User: What is the target, and where does the antibody sit?

Reply: It is an archaeal thioredoxin family protein. The antibody Fv covers several loops, a pair of strands and neighbouring helices. The structures and outcomes here all come from computation, and none is a laboratory measurement.

User: These are the starting sequences.

Target: MKDIKIKVVGPQNPCKRCKATKSVVEEAVHQHFTSAQQEHITITHVDVSAPETIEAYGLLDTPAVVINDTIVSEGEIPKTDYIKRKLLEFHE

Antibody: VH: EVQLQESGTELVKPGASVKISCKASGYTFTSQPVHWVKQRPEQGLEWIGYIDEQSGEAKYNEKFKVKATLTADQSSSTAYMQLNSLTSEDSAVYFCKRRDSKNPSVEYWGQGTTLTVSS VL: DIELTQSPSSLSASLGGKVTITCKASQDIHKIIGWYQHKPGKGPRLLIHYASSLQPGIPSRFRGSGSGRDYSFSISNLEGGDIATYYCLQGFDGSTFGGGTKLEIK

Modelled complex:
């Protein structure tokens, strides 16, 4: 299984919607992948104001979800099933 | 060169429906969604929602959840927005937007579709 | 929801001059704000992101500044090609556009 890097992007002190978004991502990973598969999946909170984030993504509407540098969701809390489907596309 | 080409200007009667298209050309397939934006002169710009053309999943601004239906045809690289039960409040310019597949900080916008709902 | 109050709603200025447009947010948006230019018949163009960072290819006579709730956008050495409507957009919590500023050059 190839490594999957999931970034939940928002302010360094996450807002309510950013925390909810991280929970959605965690639920999608924990409910749909085995413990062995989860060792290849990282979920990190990334500060939207970090210089490398600004350069990589430009004007990014938070909360945002980035999977292996693809911005799959921004400006809204995504549905758990949507995140699961996107993760399966990257799982290969 | 990447282009987003929207369908042409529409003049429709109240109560009708309209379907606006946004076709991408010169664009390598991507998992990044298509966003839709409504522009009225005195109301500014409002985000409507996005659609992921690969999965067919859409996410809506709550204000537009009943008004708009987003669909996509992955094989033709075309996204669609249907607007229902049209009123004069729906008279606006409608844009589609995508991020570049390799450099997501780069945005592409359609030219806009002018919708006029007249009684 | 975060509100953006963009001022003024319209401006008239001279070639070679300078204009300043402001956006005030209803709460701290941590510089997560962009500035768009929109001309009729074309799609909006992002000029500035993260309050002050120019997009590639945008001339430095376009400038952004601000922090917290208070943000400014200016255009120096105005050209006829700058006739457009300008919008701010916050991305700190969801997406909210300002009401827009229509710029005319006499």
């Amino acid at each position: 299984m190839k490594d999957i890097k999931i970034k939940v992007v928002g302010p360094q002190n996450p807002c309510k919607r950013c925390k909810a978004t991280k929970s959605v991502v965690e639920e999608a990973v924990h409910q749909h992948f085995t413990s062995a598969q989860q060792e290849h999946i990282t979920i990190t909170h990334v500060d939207v104001s970090a210089p490398e984030t600004i350069e990589a993504y430009g004007l990014l509407d938070t909360p945002a979800v980035v999977i292996n540098d693809t911005i799959v969701s921004e400006g809204e809390i995504p549905k758990t099933d949507y995140i699961k489907r996107k993760l399966l596309e990257f799982h290969e | 060169e990447v282009q987003l080409q929207e369908s042409g200007t529409e003049l429709v009667k109240p109560g009708a429906s309209v379907k606006i298209s946004c076709k991408a050309s010169g664009y390598t397939f991507t998992s990044q969604p298509v966003h839709w934006v409504k522009q009225r002169p005195e109301q500014g710009l409002e985000w409507i929602g996005y659609i992921d053309e690969q999965s067919g999943e859409a996410k809506y601004n709550e204000k537009f959840k009943v008004k708009a239906t987003l669909t996509a045809d992955q094989s033709s690289s075309t996204a669609y927005m249907q607007l229902n039960s049209l009123t004069s409040e729906d008279s606006a310019v409608y844009f589609c937007k995508r991020r570049d597949s390799k450099n997501p900080s780069v945005e592409y916008w359609g030219q806009g579709t002018t919708l006029t709902v007249s009684s | 929801d975060i509100e953006l109050t963009q001022s003024p709603s319209s401006l008239s200025a001279s070639l070679g001059g300078k204009v300043t447009i402001t956006c005030k947010a209803s709460q701290d948006i941590h510089k997560i704000i962009g500035w768009y230019q929109h001309k009729p018949g074309k799609g909006p163009r992002l000029l500035i992101h993260y309050a002050s960072s120019l997009q590639p290819g945008i001339p430095s006579r376009f400038r952004g500044s601000g922090s917290g709730r208070d943000y400014s956008f200016s255009i120096s050495n105005l050209e006829g090609g700058d006739i457009a409507t300008y919008y701010c957009l916050q991305g700190f919590d969801g997406s909210t556009f300002g009401g827009g500023t229509k710029l005319e050059i006499k």

How are residues named?

Reply: Numbering is sequential along each chain. Antibody residues carry VH or VL, and the rest belong to the target. Each mutant is built on, and compared with, the best design so far.

User: What about glycine in place of VH Thr30, with arginine in place of VL Ser95?

Reply: VH Thr30 has no steady contact, while VL Ser95 hydrogen-bonds to Asp61. The pair is predicted to strengthen binding and is kept. The arginine forms a salt bridge with Asp61 and reaches the Glu74 backbone. It probably suits this acidic patch, though the glycine, which makes no steady contact, could contribute.

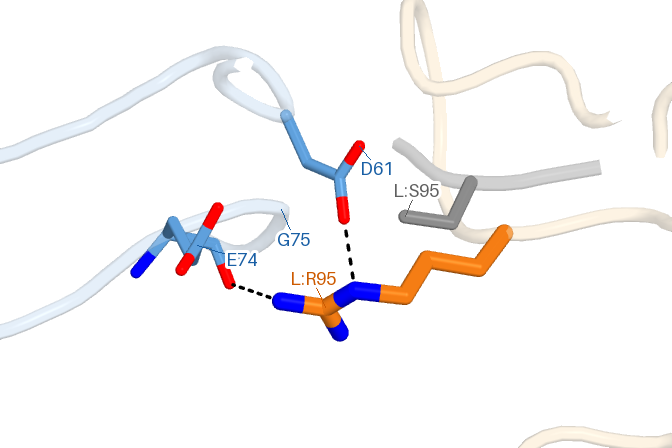
Arginine in place of VL Ser95 near Asp61 and Glu74, with the old side chain gray, the new orange and target residues blue. These views use one predicted model apiece and draw its polar contacts as dashes; only those that persist from model to model count as bonds in the text.

User: And asparagine in place of VL Arg95?

Reply: Arg95 of VL links Asp61 and Glu74. Replacing it brings a large predicted loss, with no reliable bound arrangement. Asparagine probably lacks the necessary charge and reach.

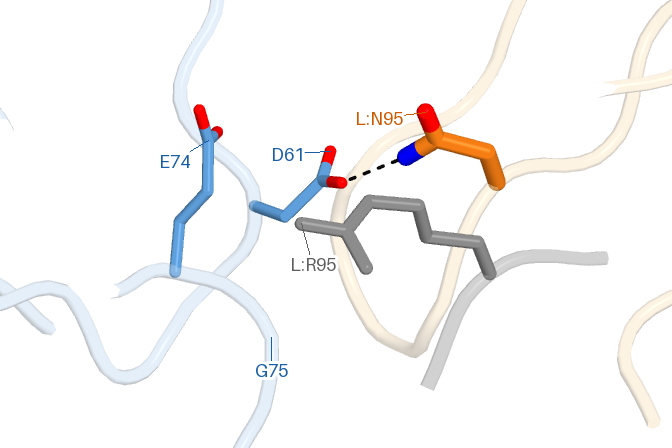
Asparagine in place of VL Arg95, with Asp61 and Glu74.

User: How about serine in place of VH Gln54 and tyrosine in place of VL Phe92?

Reply: The glutamine rests against Glu89. The phenylalanine touches Pro11, and its backbone hydrogen-bonds to Arg17 and Thr62. This mutant gives a predicted gain, and both mutations carry forward. Tyrosine preserves those contacts, while serine hydrogen-bonds to Lys86 and Glu89. Those bonds may explain the gain, but neither mutation is tested alone.

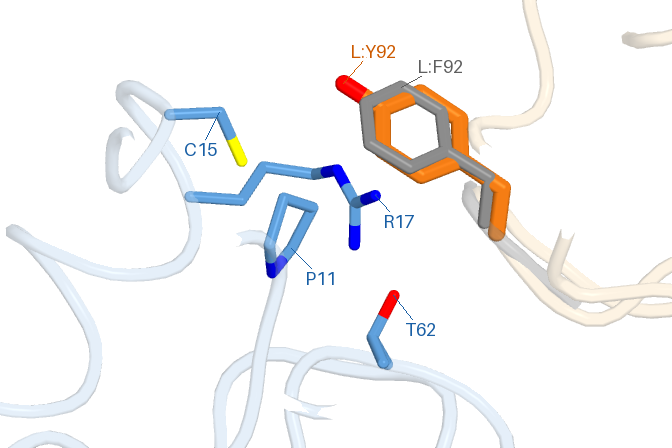
Tyrosine in place of VL Phe92, near Pro11, Arg17 and Thr62.

User: What does alanine in place of VL Gly91 do?

Reply: The glycine makes a backbone-to-backbone hydrogen bond with Thr62. Alanine is predicted to weaken binding. It keeps that bond and touches Leu59 and Asp61, but VL Leu89 loses Leu59 and VL His49 loses its bond to Ile54. Even a methyl group may crowd this spot.

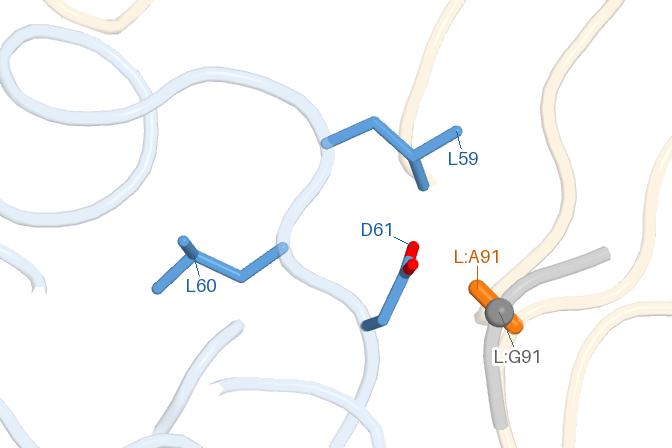
Alanine in place of VL Gly91, beside Leu59 and Asp61.

User: And serine in place of VL Tyr50, with isoleucine in place of VL Asp93?

Reply: The tyrosine lies against Ser49 and Ile54, and the aspartate forms a salt bridge with Arg17. The predicted loss is large. Serine retains only Ile54, isoleucine hardly reaches Arg17, and VL Leu46 and VL Leu89 both leave Leu59. Looser hydrophobic packing is a plausible cause, though either mutation could be responsible.

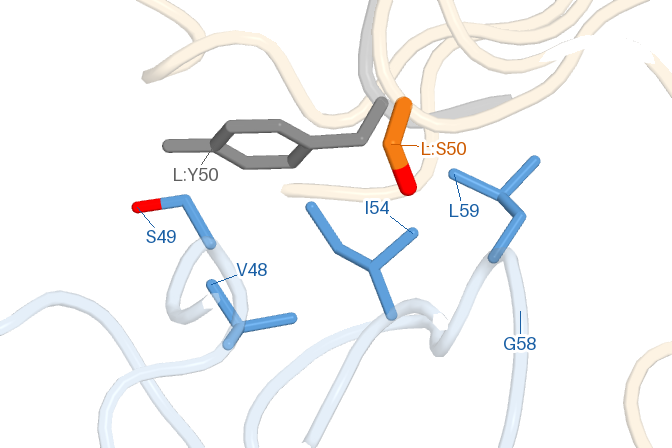
Serine in place of VL Tyr50, near Ser49, Ile54 and Leu59.

User: What about alanine in place of VH Ser55 and serine in place of VH Pro104?

Reply: VH Ser55 grazes Tyr82 and Glu89, and the proline sits against Tyr57 and Ile71. Together the mutations are predicted to weaken binding sharply. Alanine still grazes Tyr82 and the new serine keeps both of proline's partners, so contacts explain little. Proline may help shape CDR-H3.

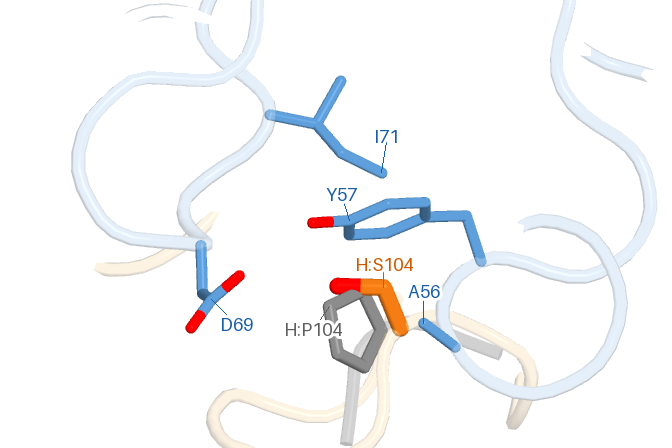
Serine in place of VH Pro104, beside Tyr57 and Ile71.

User: And tryptophan in place of VH Ser55, with phenylalanine in place of VH Pro104?

Reply: From the same light contact at the serine and Tyr57 and Ile71 packing at the proline, the result is a large predicted loss. Tryptophan reaches Arg85, Lys86 and Glu89, and phenylalanine keeps proline's partners. However, VH Arg99 loses Ile71 and VH Ser105 loses Tyr57, again suggesting a disturbed CDR-H3.

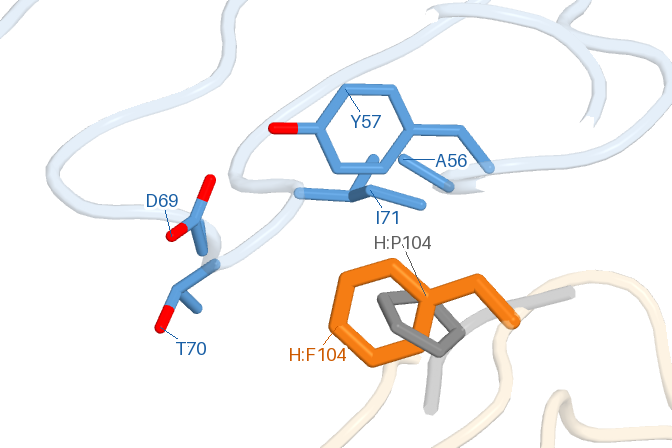
Phenylalanine in place of VH Pro104, near Tyr57 and Ile71.

User: How do methionine in place of VH Lys59 and valine in place of VL Tyr92 fare?

Reply: The lysine touches Glu76, while the tyrosine covers Pro11 and bonds through its backbone to Arg17 and Thr62. They are predicted to weaken binding. Methionine still touches Glu76 but offers no complementary charge, and valine keeps only the Thr62 bond. Losing either the charge or the ring could matter.

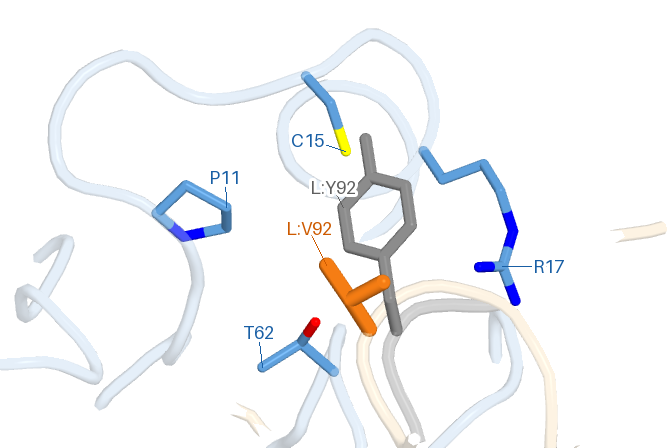
Valine in place of VL Tyr92, near Pro11, Arg17 and Thr62.

User: What about glycine in place of VH Ser105 and leucine in place of VL Arg95?

Reply: The serine touches Tyr57 and shares a backbone hydrogen bond with Ala56, while the arginine holds Asp61 and Glu74. A large predicted loss follows, and the model finds no dependable placement. Removing the arginine could suffice, as with asparagine, though glycine may also loosen CDR-H3.

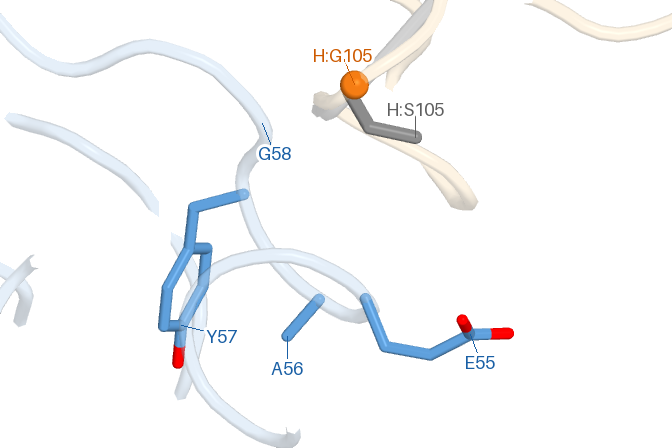
Glycine in place of VH Ser105, with Ala56 and Tyr57.

User: And phenylalanine in place of VL Tyr92, with serine in place of VL Arg95?

Reply: This restores the starting residues where tyrosine meets Pro11, Arg17 and Thr62, and arginine meets Asp61 and Glu74. It is predicted to weaken binding greatly. Phenylalanine keeps Pro11 and Thr62, while serine only hydrogen-bonds to Asp61. The missing salt bridge is the likelier cause.

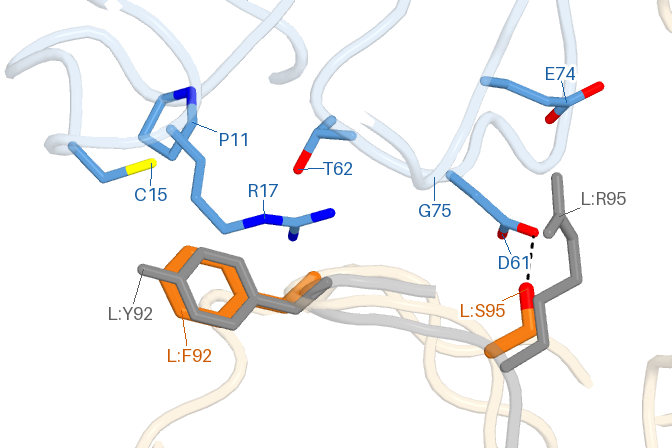
Phenylalanine in place of VL Tyr92 and serine in place of VL Arg95, near Pro11, Asp61 and Glu74.

User: What does histidine in place of VL Asp93 do?

Reply: The aspartate pairs with Arg17, and replacing it gives a predicted loss. Histidine touches Arg17 without a salt bridge, and VL Leu89 slips off Leu59. The contacts do not settle which change matters.

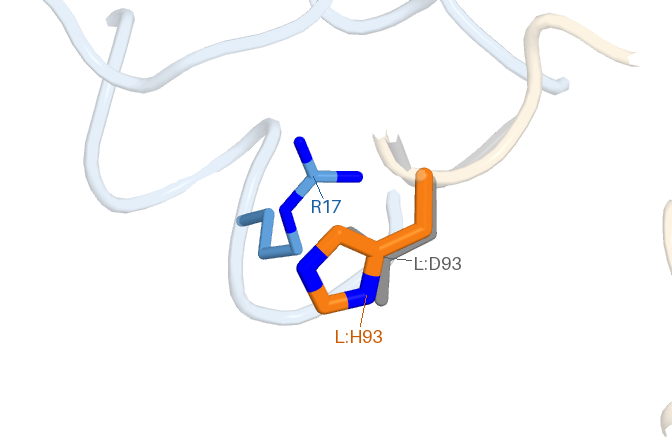
Histidine in place of VL Asp93, beside Arg17.

User: How about leucine in place of VH Pro33?

Reply: This proline only brushes Ile71 and Val72. Leucine brings a large predicted gain and joins the best design so far. It packs against Val72 and Ser73, while VH His35 and VH Tyr50 gain hydrogen bonds to Glu74. The longer side chain probably fills a gap over the strand and settles its neighbours.

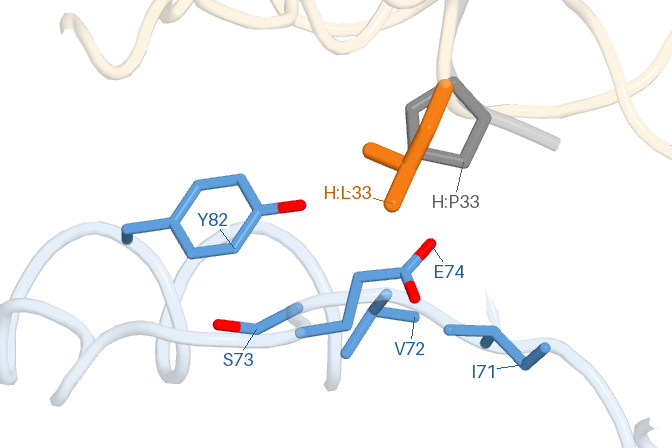
Leucine in place of VH Pro33, near Val72, Ser73 and Glu74.

User: And asparagine in place of VH Ser105?

Reply: The serine contacts Ala56 and Tyr57. Predicted binding is essentially unchanged, so serine stays. Asparagine keeps both contacts and adds a hydrogen bond to the Glu55 backbone, which may merely replace one with water.

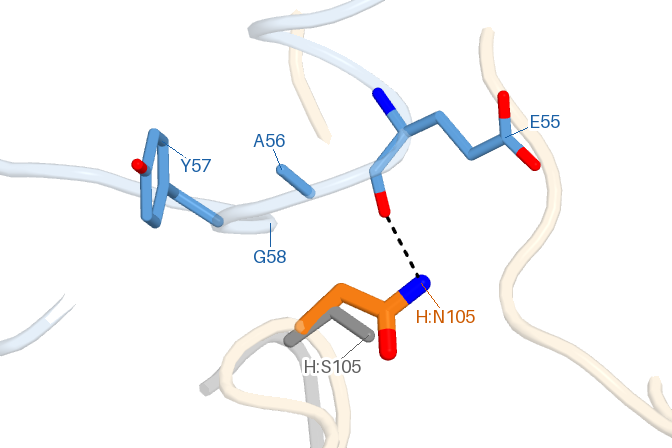
Asparagine in place of VH Ser105, near Glu55, Ala56 and Tyr57.

User: What about threonine in place of VH Ser55 and lysine in place of VL Asp93?

Reply: The serine skims Tyr82, and the aspartate has its Arg17 salt bridge. Predicted binding holds about level, and neither mutation is kept. Threonine packs against Tyr82, and lysine touches Arg17 despite their like charges. The bridge may be dispensable, or threonine may offset its loss.

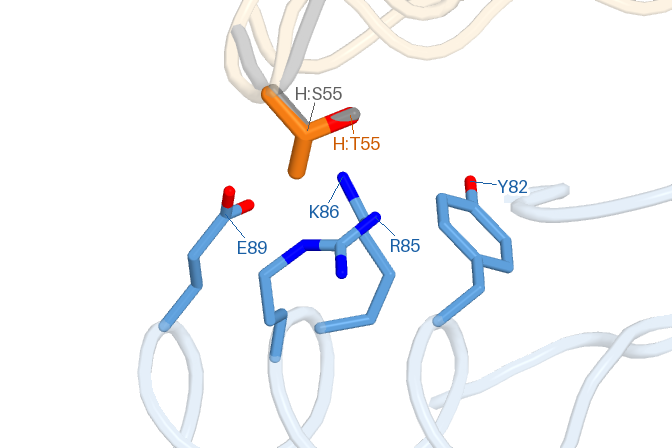
Threonine in place of VH Ser55, near Tyr82 and Glu89.

User: And tyrosine in place of VH Arg99, with asparagine in place of VL Gly34?

Reply: The arginine bonds to the Tyr57 and Leu59 backbones, touches Ile71 and pairs with Glu74. The glycine just grazes Leu59. The predicted loss is large, leaving no trustworthy model of the complex. Tyrosine probably cannot reproduce that network, and asparagine may crowd Leu59.

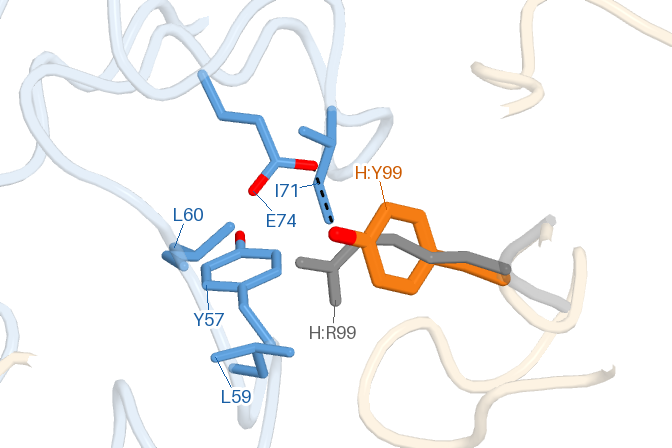
Tyrosine in place of VH Arg99, with Tyr57, Leu59 and Glu74.

User: What does glutamate in place of VH Asp52 do?

Reply: The aspartate hydrogen-bonds to Tyr82 and forms a salt bridge with Lys86. There is no appreciable predicted change, so aspartate remains. Glutamate loses the hydrogen bond but keeps the bridge and packing, suggesting that either length fits.

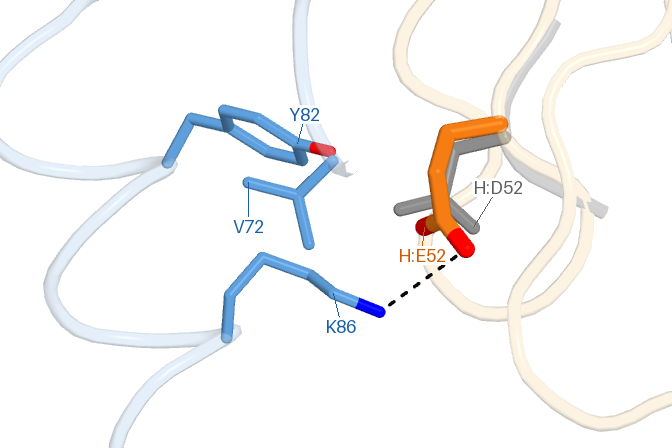
Glutamate in place of VH Asp52, beside Tyr82 and Lys86.

User: Which design is best overall?

Reply: The one with VH Gly30, VH Leu33, VH Ser54, VL Tyr92 and VL Arg95. It shows a large predicted gain over the start, with a confidently modelled interface.

Its sequence: VH: EVQLQESGTELVKPGASVKISCKASGYTFGSQLVHWVKQRPEQGLEWIGYIDESSGEAKYNEKFKVKATLTADQSSSTAYMQLNSLTSEDSAVYFCKRRDSKNPSVEYWGQGTTLTVSS VL: DIELTQSPSSLSASLGGKVTITCKASQDIHKIIGWYQHKPGKGPRLLIHYASSLQPGIPSRFRGSGSGRDYSFSISNLEGGDIATYYCLQGYDGRTFGGGTKLEIK

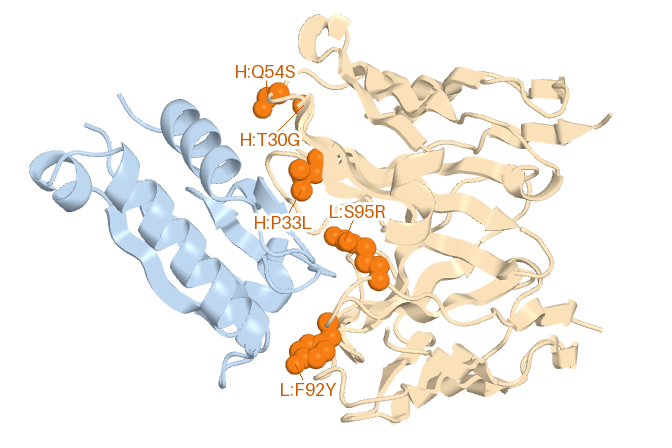
The final complex, with the target pale blue, the antibody pale orange and mutated side chains as orange spheres.

User: So what does this target want from a binder?

Reply: Most clearly, the predictions favor arginine at VL 95 against Asp61, leucine at VH 33 over Val72 and Ser73, and glycine at VL 91 beside Leu59. Paired mutations suggest, less firmly, keeping VH Arg99 against Glu74, VH Pro104 by Tyr57, aromatic rings at VL 50 and VL 92, and a small polar residue at VH 54. Either acid suits VH 52 opposite Lys86, and serine or asparagine suits VH 105. The predictions argue against neutral residues at VL 95, histidine at VL 93, and disturbing the packing around Leu59. Extra contacts alone do not ensure a predicted gain.